# Refining a minibinder against a bacterial acyl-CoA thioesterase

Target, a bacterial acyl-CoA thioesterase: MGKTFKTELQVRSYELDFYGHVNNAIYLNYLEYARGNYLEQVGFSFKGLIKQDVYLLVARVEMDYKAPAHMSDWLEIEGFIEKFGTKSLVFRQIIRNRTSAELVLDARSTLVFVNGKRKTIPIPDNFKEKFL

Starting binder: GLELVRRRTEDGARVVAVYDEGRELLAVYLPPDGSIRTVIYFKSPDEMEAVQEAAIAALEAIRAQ

All structures and binding outcomes here are computed predictions, and none was measured in an experiment.

## Trial 1: Position 39

Mutating the binder's valine 39 to alanine was predicted to weaken binding greatly, so the starting design remained the current lead. Val39, in the binder's fourth strand, had rested against target Glu62. With alanine, the binder could not be placed reliably, perhaps because alanine offers less packing surface and favors strands less than valine does.

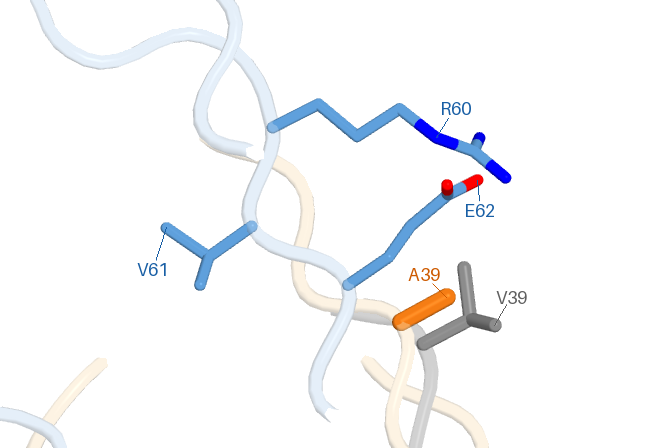
Valine 39 to alanine near target Arg60, Val61 and Glu62, with the old side chain gray, the new one orange and target residues blue. In every panel, a dashed line is a polar contact in that particular model; only those that persist from model to model count as bonds in the text.

## Trial 2: Positions 36 and 48

With isoleucine 36 to valine and methionine 48 to histidine, predicted affinity decreased, and both were discarded. Loop residue 36 kept its backbone hydrogen bond and packing with target Tyr65. In the binder's helix, however, the more polar His48 lost methionine's contact with target Leu28, a plausible cause. Binder Phe42 and Gln52 also parted from target Val61 and Ala25, respectively, although binder Arg63 reached target Tyr19.

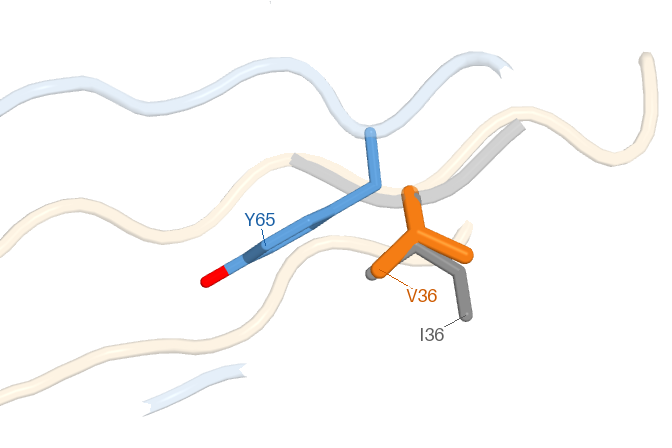
Isoleucine 36 to valine beside target Tyr65.

## Trial 3: Positions 38 and 51

Threonine 38 to serine with valine 51 to isoleucine left predicted affinity about the same, and neither was kept. Strand residue 38 retained its backbone bond to target Met63 and added a hydrogen bond to target Tyr65. Helix residue 51 only grazed target Leu28 in either form, while binder Phe42 gained contact with that leucine.

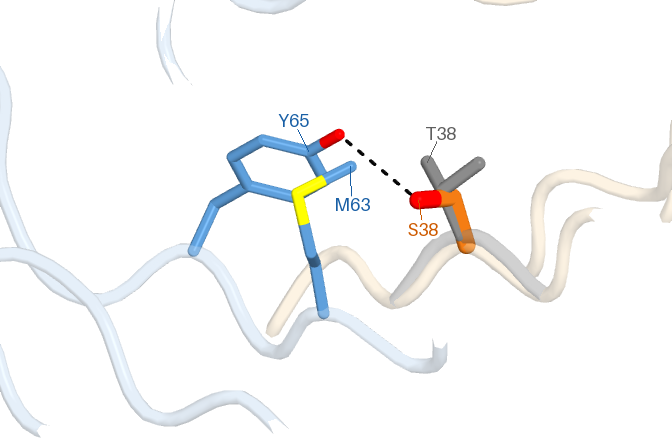
Threonine 38 to serine beside target Met63 and Tyr65.

## Trial 4: Positions 41, 42 and 55

Tyrosine 41 to leucine, phenylalanine 42 to tyrosine and alanine 55 to valine together ranked far worse than the current lead and were dropped. On the binder's strand, Leu41 still touched target Arg60 but lacked tyrosine's hydrogen bond to it. Binder Tyr42 kept the contacts with target Val58, Ala59 and Val61, and helix residue Val55 met target Ala25. The lost bond, or a hydroxyl among nonpolar groups, may have been costly.

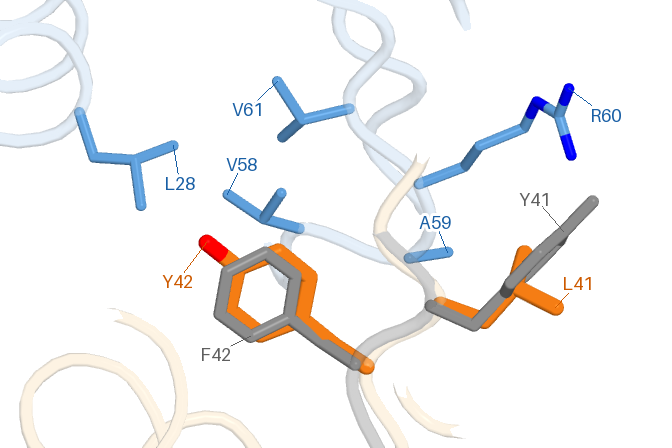
Phenylalanine 42 to tyrosine and tyrosine 41 to leucine near target Val58, Ala59, Arg60 and Val61.

## Trial 5: Position 52

Glutamine 52 to leucine was predicted to diminish binding sharply and was rejected. From the binder's helix, Gln52 had hydrogen bonded to target Asn29 and the backbone of target Ala25. Leucine's side chain cannot form such bonds, which probably explains why no dependable complex emerged.

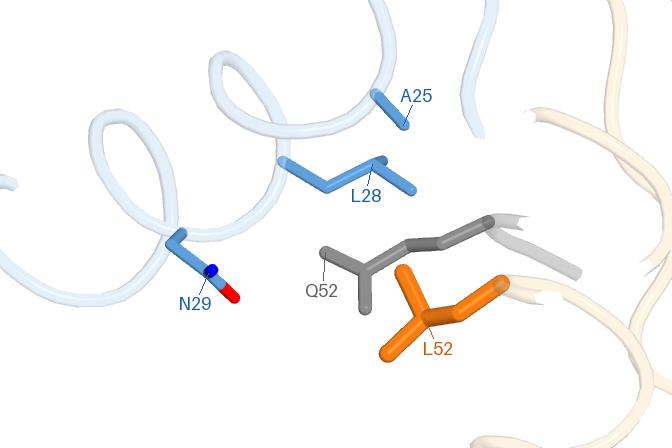
Glutamine 52 to leucine near target Ala25, Leu28 and Asn29.

## Trial 6: Positions 39, 42 and 59

Predicted affinity was far lower with valine 39 to phenylalanine, phenylalanine 42 to valine and leucine 59 to isoleucine, so the current lead stood. Binder Val39 had touched target Glu62, binder Phe42 had covered target Val58, Ala59 and Val61, and binder Leu59 had met target Asn24. The variant's placement was uncertain, leaving no new contacts to interpret.

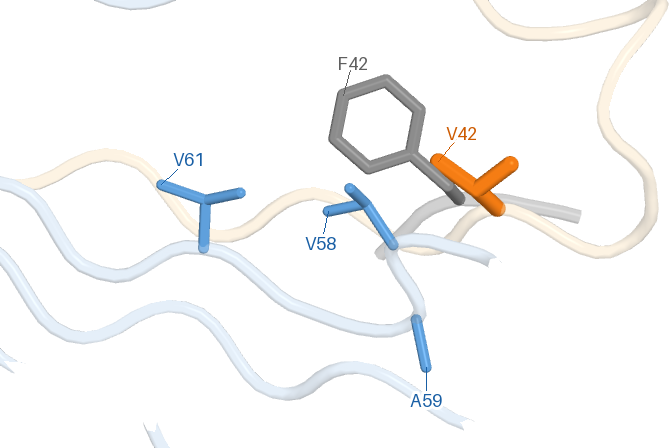
Phenylalanine 42 to valine near target Val58, Ala59 and Val61.

## Trial 7: Positions 36, 39 and 40

Isoleucine 36 to valine, valine 39 to tyrosine and isoleucine 40 to histidine ranked far worse and were set aside. The original residues had lain against target Tyr65, Glu62 and Leu28, respectively. No trustworthy arrangement was found for the variant. Replacing neighboring beta-branched residues with rings may have disturbed the strand that pairs with the target.

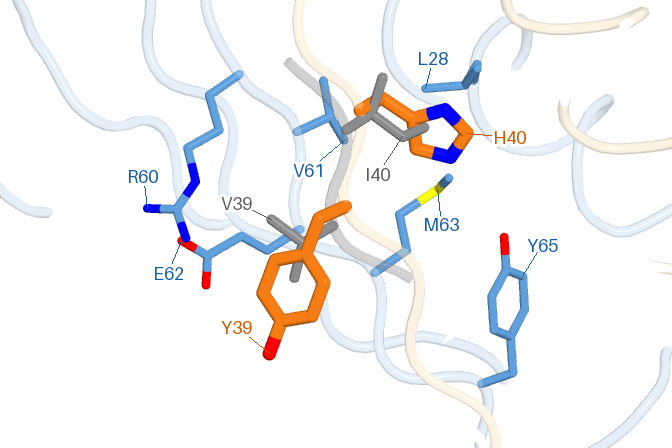
Isoleucine 40 to histidine and valine 39 to tyrosine near target Leu28, Val61 and Glu62.

## Trial 8: Positions 35, 56 and 59

Serine 35 to arginine, isoleucine 56 to asparagine and leucine 59 to phenylalanine were predicted to strengthen binding, and this variant became the current lead. In the binder's helix, Asn56 traded packing against target Asn23 and Ala25 for a hydrogen bond to Asn23. The larger binder Phe59 touched target Tyr65 as well as Asn24. These gains may have outweighed any repulsion between the binder's new loop residue Arg35 and target Lys66, but no mutation was tested alone.

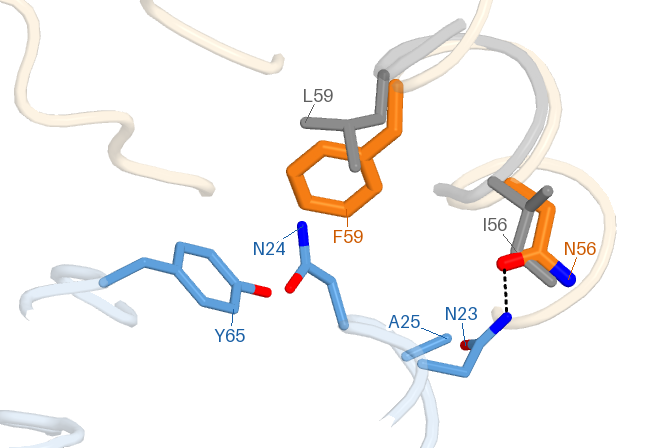
Isoleucine 56 to asparagine and leucine 59 to phenylalanine near target Asn23, Asn24, Ala25 and Tyr65.

## Trial 9: Positions 39, 55 and 59

Predicted affinity decreased steeply with valine 39 to leucine, alanine 55 to tyrosine and phenylalanine 59 to glutamine, and none was retained. Binder Leu39 preserved the contacts with target Arg60 and Glu62, but binder Gln59 lost target Tyr65 and only brushed Asn24. New packing of binder Tyr55 against target Asn24 and Ala25, and of binder Arg63 against target Tyr19, apparently did not compensate.

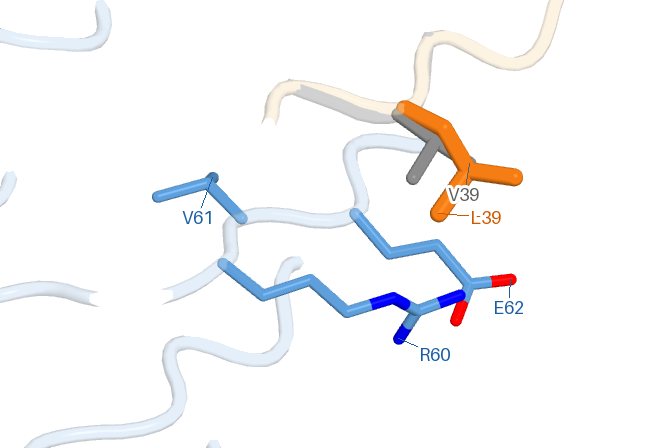
Valine 39 to leucine near target Arg60, Val61 and Glu62.

## Trial 10: Positions 42, 48 and 56

Combining phenylalanine 42 to isoleucine, methionine 48 to tyrosine and asparagine 56 to isoleucine was predicted to weaken binding severely, leaving the current lead in place. Binder Phe42 and Met48 had both contacted target Leu28, and binder Asn56 had bonded to target Asn23. The complex could not be modelled reliably, possibly because a nonpolar cluster was reshaped and a polar partner removed at once.

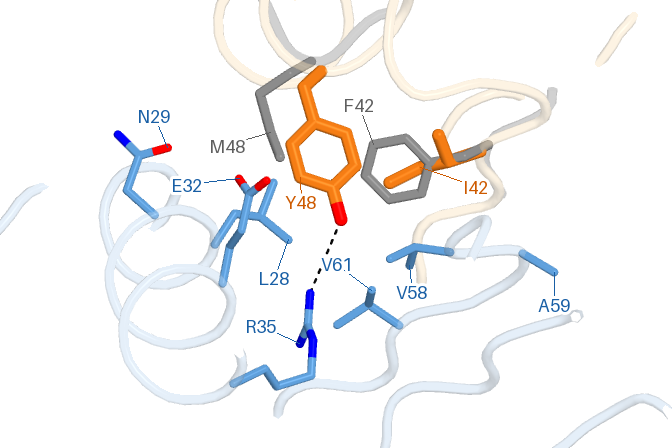
Phenylalanine 42 to isoleucine and methionine 48 to tyrosine near target Leu28, Asn29, Val58 and Val61.

## Trial 11: Positions 35, 38 and 63

Arginine 35 to glutamine, threonine 38 to glutamine and arginine 63 to asparagine ranked far worse and were not adopted. Binder Gln35 removed the like charge near target Lys66, and binder Gln38 added packing with target Met63 and a hydrogen bond to target Tyr65. Binder residue 63, in the helix, lost only a faint touch on target Asn24. These contacts do not explain the decline.

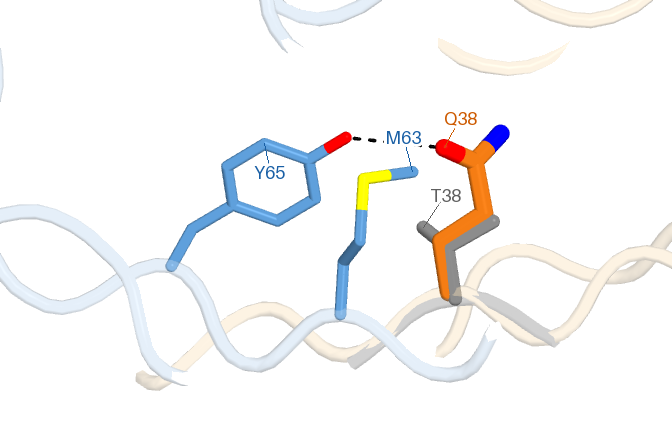
Threonine 38 to glutamine beside target Met63 and Tyr65.

## Trial 12: Positions 48 and 55

With methionine 48 to tyrosine and alanine 55 to proline, predicted affinity was much lower, and the pair was discarded. Binder Met48 had leaned on target Leu28, while binder Ala55 had skimmed target Ala25. The variant had no convincing placement. Proline lacks the backbone hydrogen that a helix needs and may have distorted it, and tyrosine may have been too bulky.

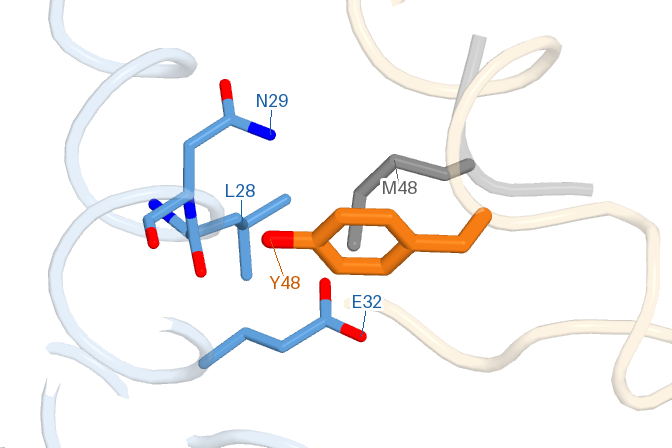
Methionine 48 to tyrosine, overlaid on the earlier design's pose, near target Leu28, Asn29 and Glu32.

## Trial 13: Position 40

Isoleucine 40 to threonine ranked about level with the current lead and was not carried forward. Binder Thr40 lost contact with target Leu28 but kept the backbone bond to target Val61, while binder Phe42 stopped packing against target Ala59 and Val61. This suggests that the backbone mattered more here than isoleucine's bulk.

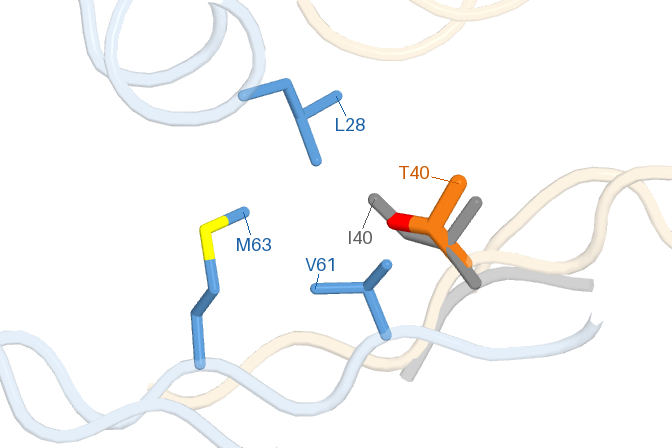
Isoleucine 40 to threonine near target Leu28, Val61 and Met63.

## Trial 14: Position 38

Threonine 38 to serine, now alone, was predicted to boost binding and entered the current lead. Binder Ser38 kept the backbone bond to target Met63 and gained packing and a hydrogen bond with target Tyr65. Removing threonine's methyl may have let the hydroxyl approach more favorably. In trial 3, with another background and a companion mutation, the same change had shown no net benefit.

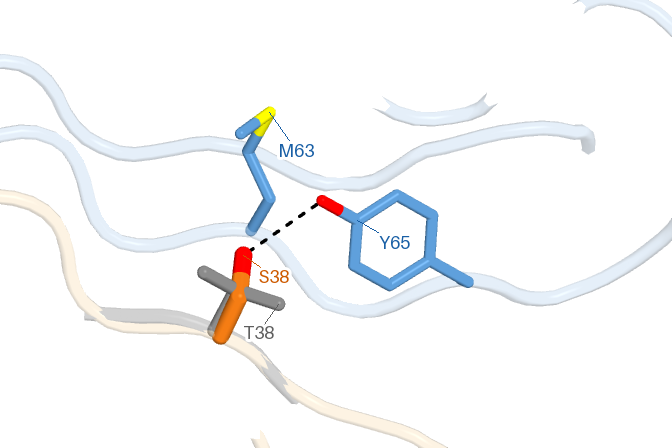
Threonine 38 to serine beside target Met63 and Tyr65.

## Trial 15: Positions 37, 45 and 56

Arginine 37 to lysine, proline 45 to leucine and asparagine 56 to tyrosine were predicted to diminish binding greatly and were rejected. Binder Lys37 formed a salt bridge with target Glu62, and binder Leu45 still met target Leu57. However, binder Tyr56 touched target Asn23 without hydrogen bonding, and binder Phe42 lost target Leu28. Those losses may have outweighed the new charge pairing.

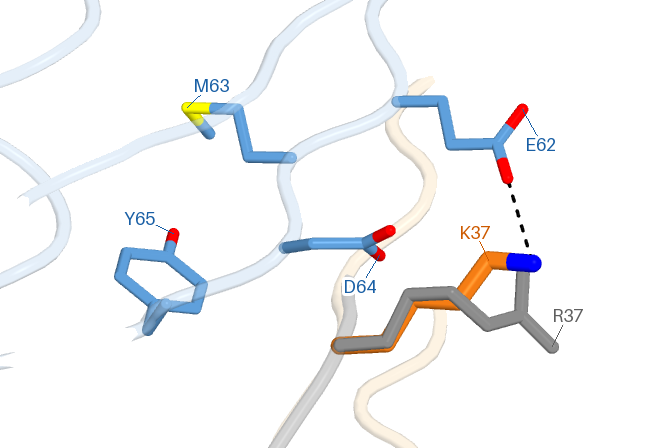
Arginine 37 to lysine near target Glu62 and Asp64.

## Trial 16: Position 40

Isoleucine 40 to threonine, repeated with binder Ser38 present, left predicted affinity essentially unchanged, and the current lead stayed. Again the contact with target Leu28 vanished while the backbone bond to target Val61 held. Threonine is also beta-branched, which probably helped preserve the strand.

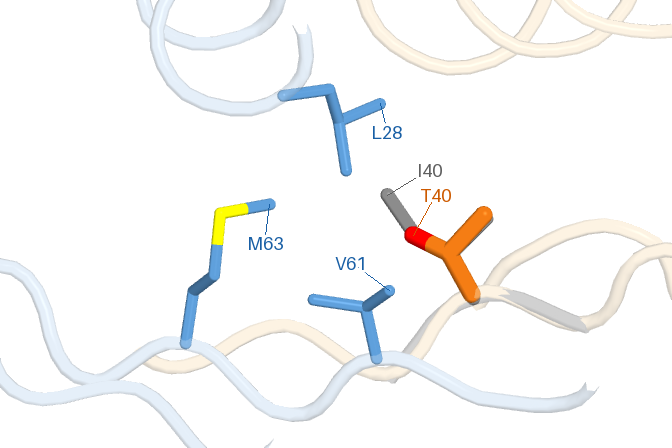
Isoleucine 40 to threonine near target Leu28, Val61 and Met63.

## Trial 17: Positions 37 and 59

Predicted affinity decreased sharply with arginine 37 to asparagine and phenylalanine 59 to leucine, so both were dropped. Binder Arg37 had lain against target Asp64, and binder Phe59 against target Asn24 and Tyr65. The variant's position on the target was unresolved. Losing either the positive charge near an acidic residue or the aromatic ring could have contributed.

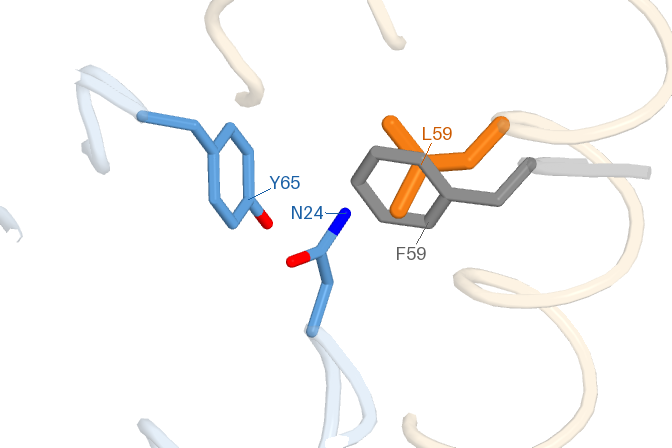
Phenylalanine 59 to leucine near target Asn24 and Tyr65.

## Trial 18: Positions 41, 42 and 52

Tyrosine 41 to glutamate, phenylalanine 42 to methionine and glutamine 52 to leucine ranked far worse and were not kept. Binder Glu41 gained a salt bridge to target Arg60, but binder Met42 no longer packed against target Leu28 or Ala59, and binder Met48 also left Leu28. Binder Leu52 touched target Ala25 and Leu28 but lacked glutamine's hydrogen bonds, a likely cost given trial 5.

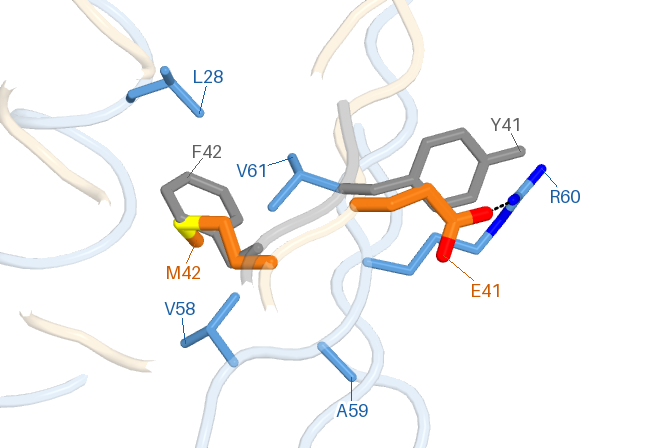
Phenylalanine 42 to methionine and tyrosine 41 to glutamate near target Leu28, Val58, Ala59 and Arg60.

## Trial 19: Positions 36 and 40

With isoleucine 36 to phenylalanine and isoleucine 40 to valine, predicted affinity increased, and both joined the current lead. Binder Phe36 kept the backbone bond and packing with target Tyr65, while binder Val40 gave up target Leu28 but stayed bonded to the backbone of target Val61. An aromatic ring may suit Tyr65 better, though the contacts do not show which mutation helped.

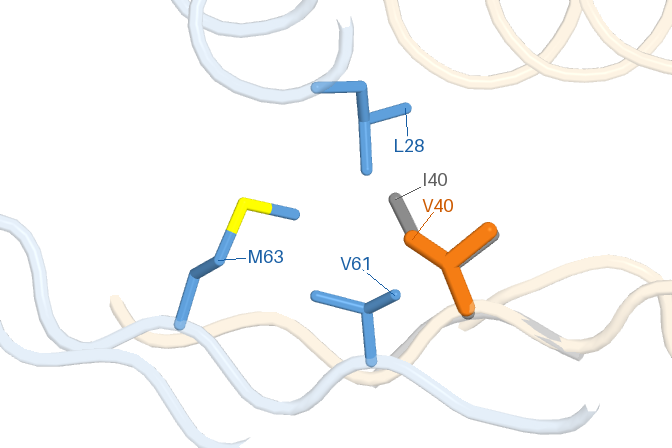
Isoleucine 40 to valine near target Leu28, Val61 and Met63.

## What this target wants from a binder

The design from trial 19 was the best overall, ranking far better than the start, with a confidently predicted interface.

Final binder: GLELVRRRTEDGARVVAVYDEGRELLAVYLPPDGRFRSVVYFKSPDEMEAVQEAANAAFEAIRAQ

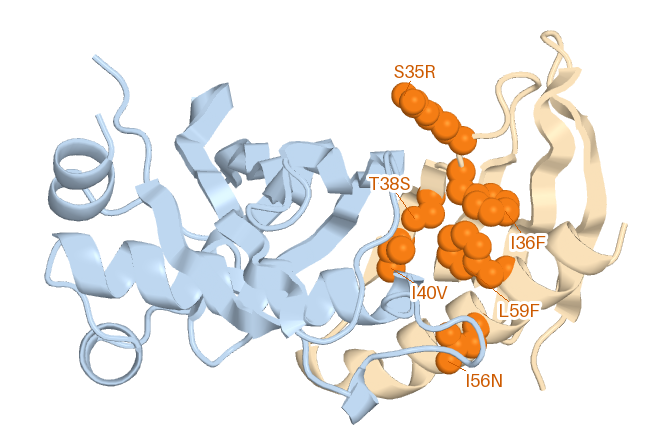
The final complex, with the target pale blue, the binder pale orange and side chains that differ from the start as orange spheres.

The predictions favored a binder whose residues 36, 38, 40 and 42 paired backbone to backbone with target Tyr65, Met63, Val61 and Ala59. Along that stretch, they favored serine at 38 for bonding to target Tyr65, valine at 39, and tyrosine at 41 against target Arg60. Phenylalanine at 42, with methionine at 48, covered the nonpolar patch around target Leu28. Position 40 tolerated each beta-branched residue, and the best design had phenylalanine at 36 and arginine at 37, beside target Asp64.

On the binder's helix, the predictions favored amides facing polar groups: glutamine at 52 for target Asn29 and the Ala25 backbone, and asparagine at 56 for target Asn23. Phenylalanine at 59 spanned target Asn24 and Tyr65.

The clearest things to avoid were alanine at 39 and leucine at 52, each predicted to weaken binding greatly on its own. Replacing binder Phe42 or Met48, or putting larger residues or proline at 55, was disfavored only in combinations, so those warnings are less certain. New salt bridges did not rescue variants that gave up hydrogen bonds and nonpolar packing.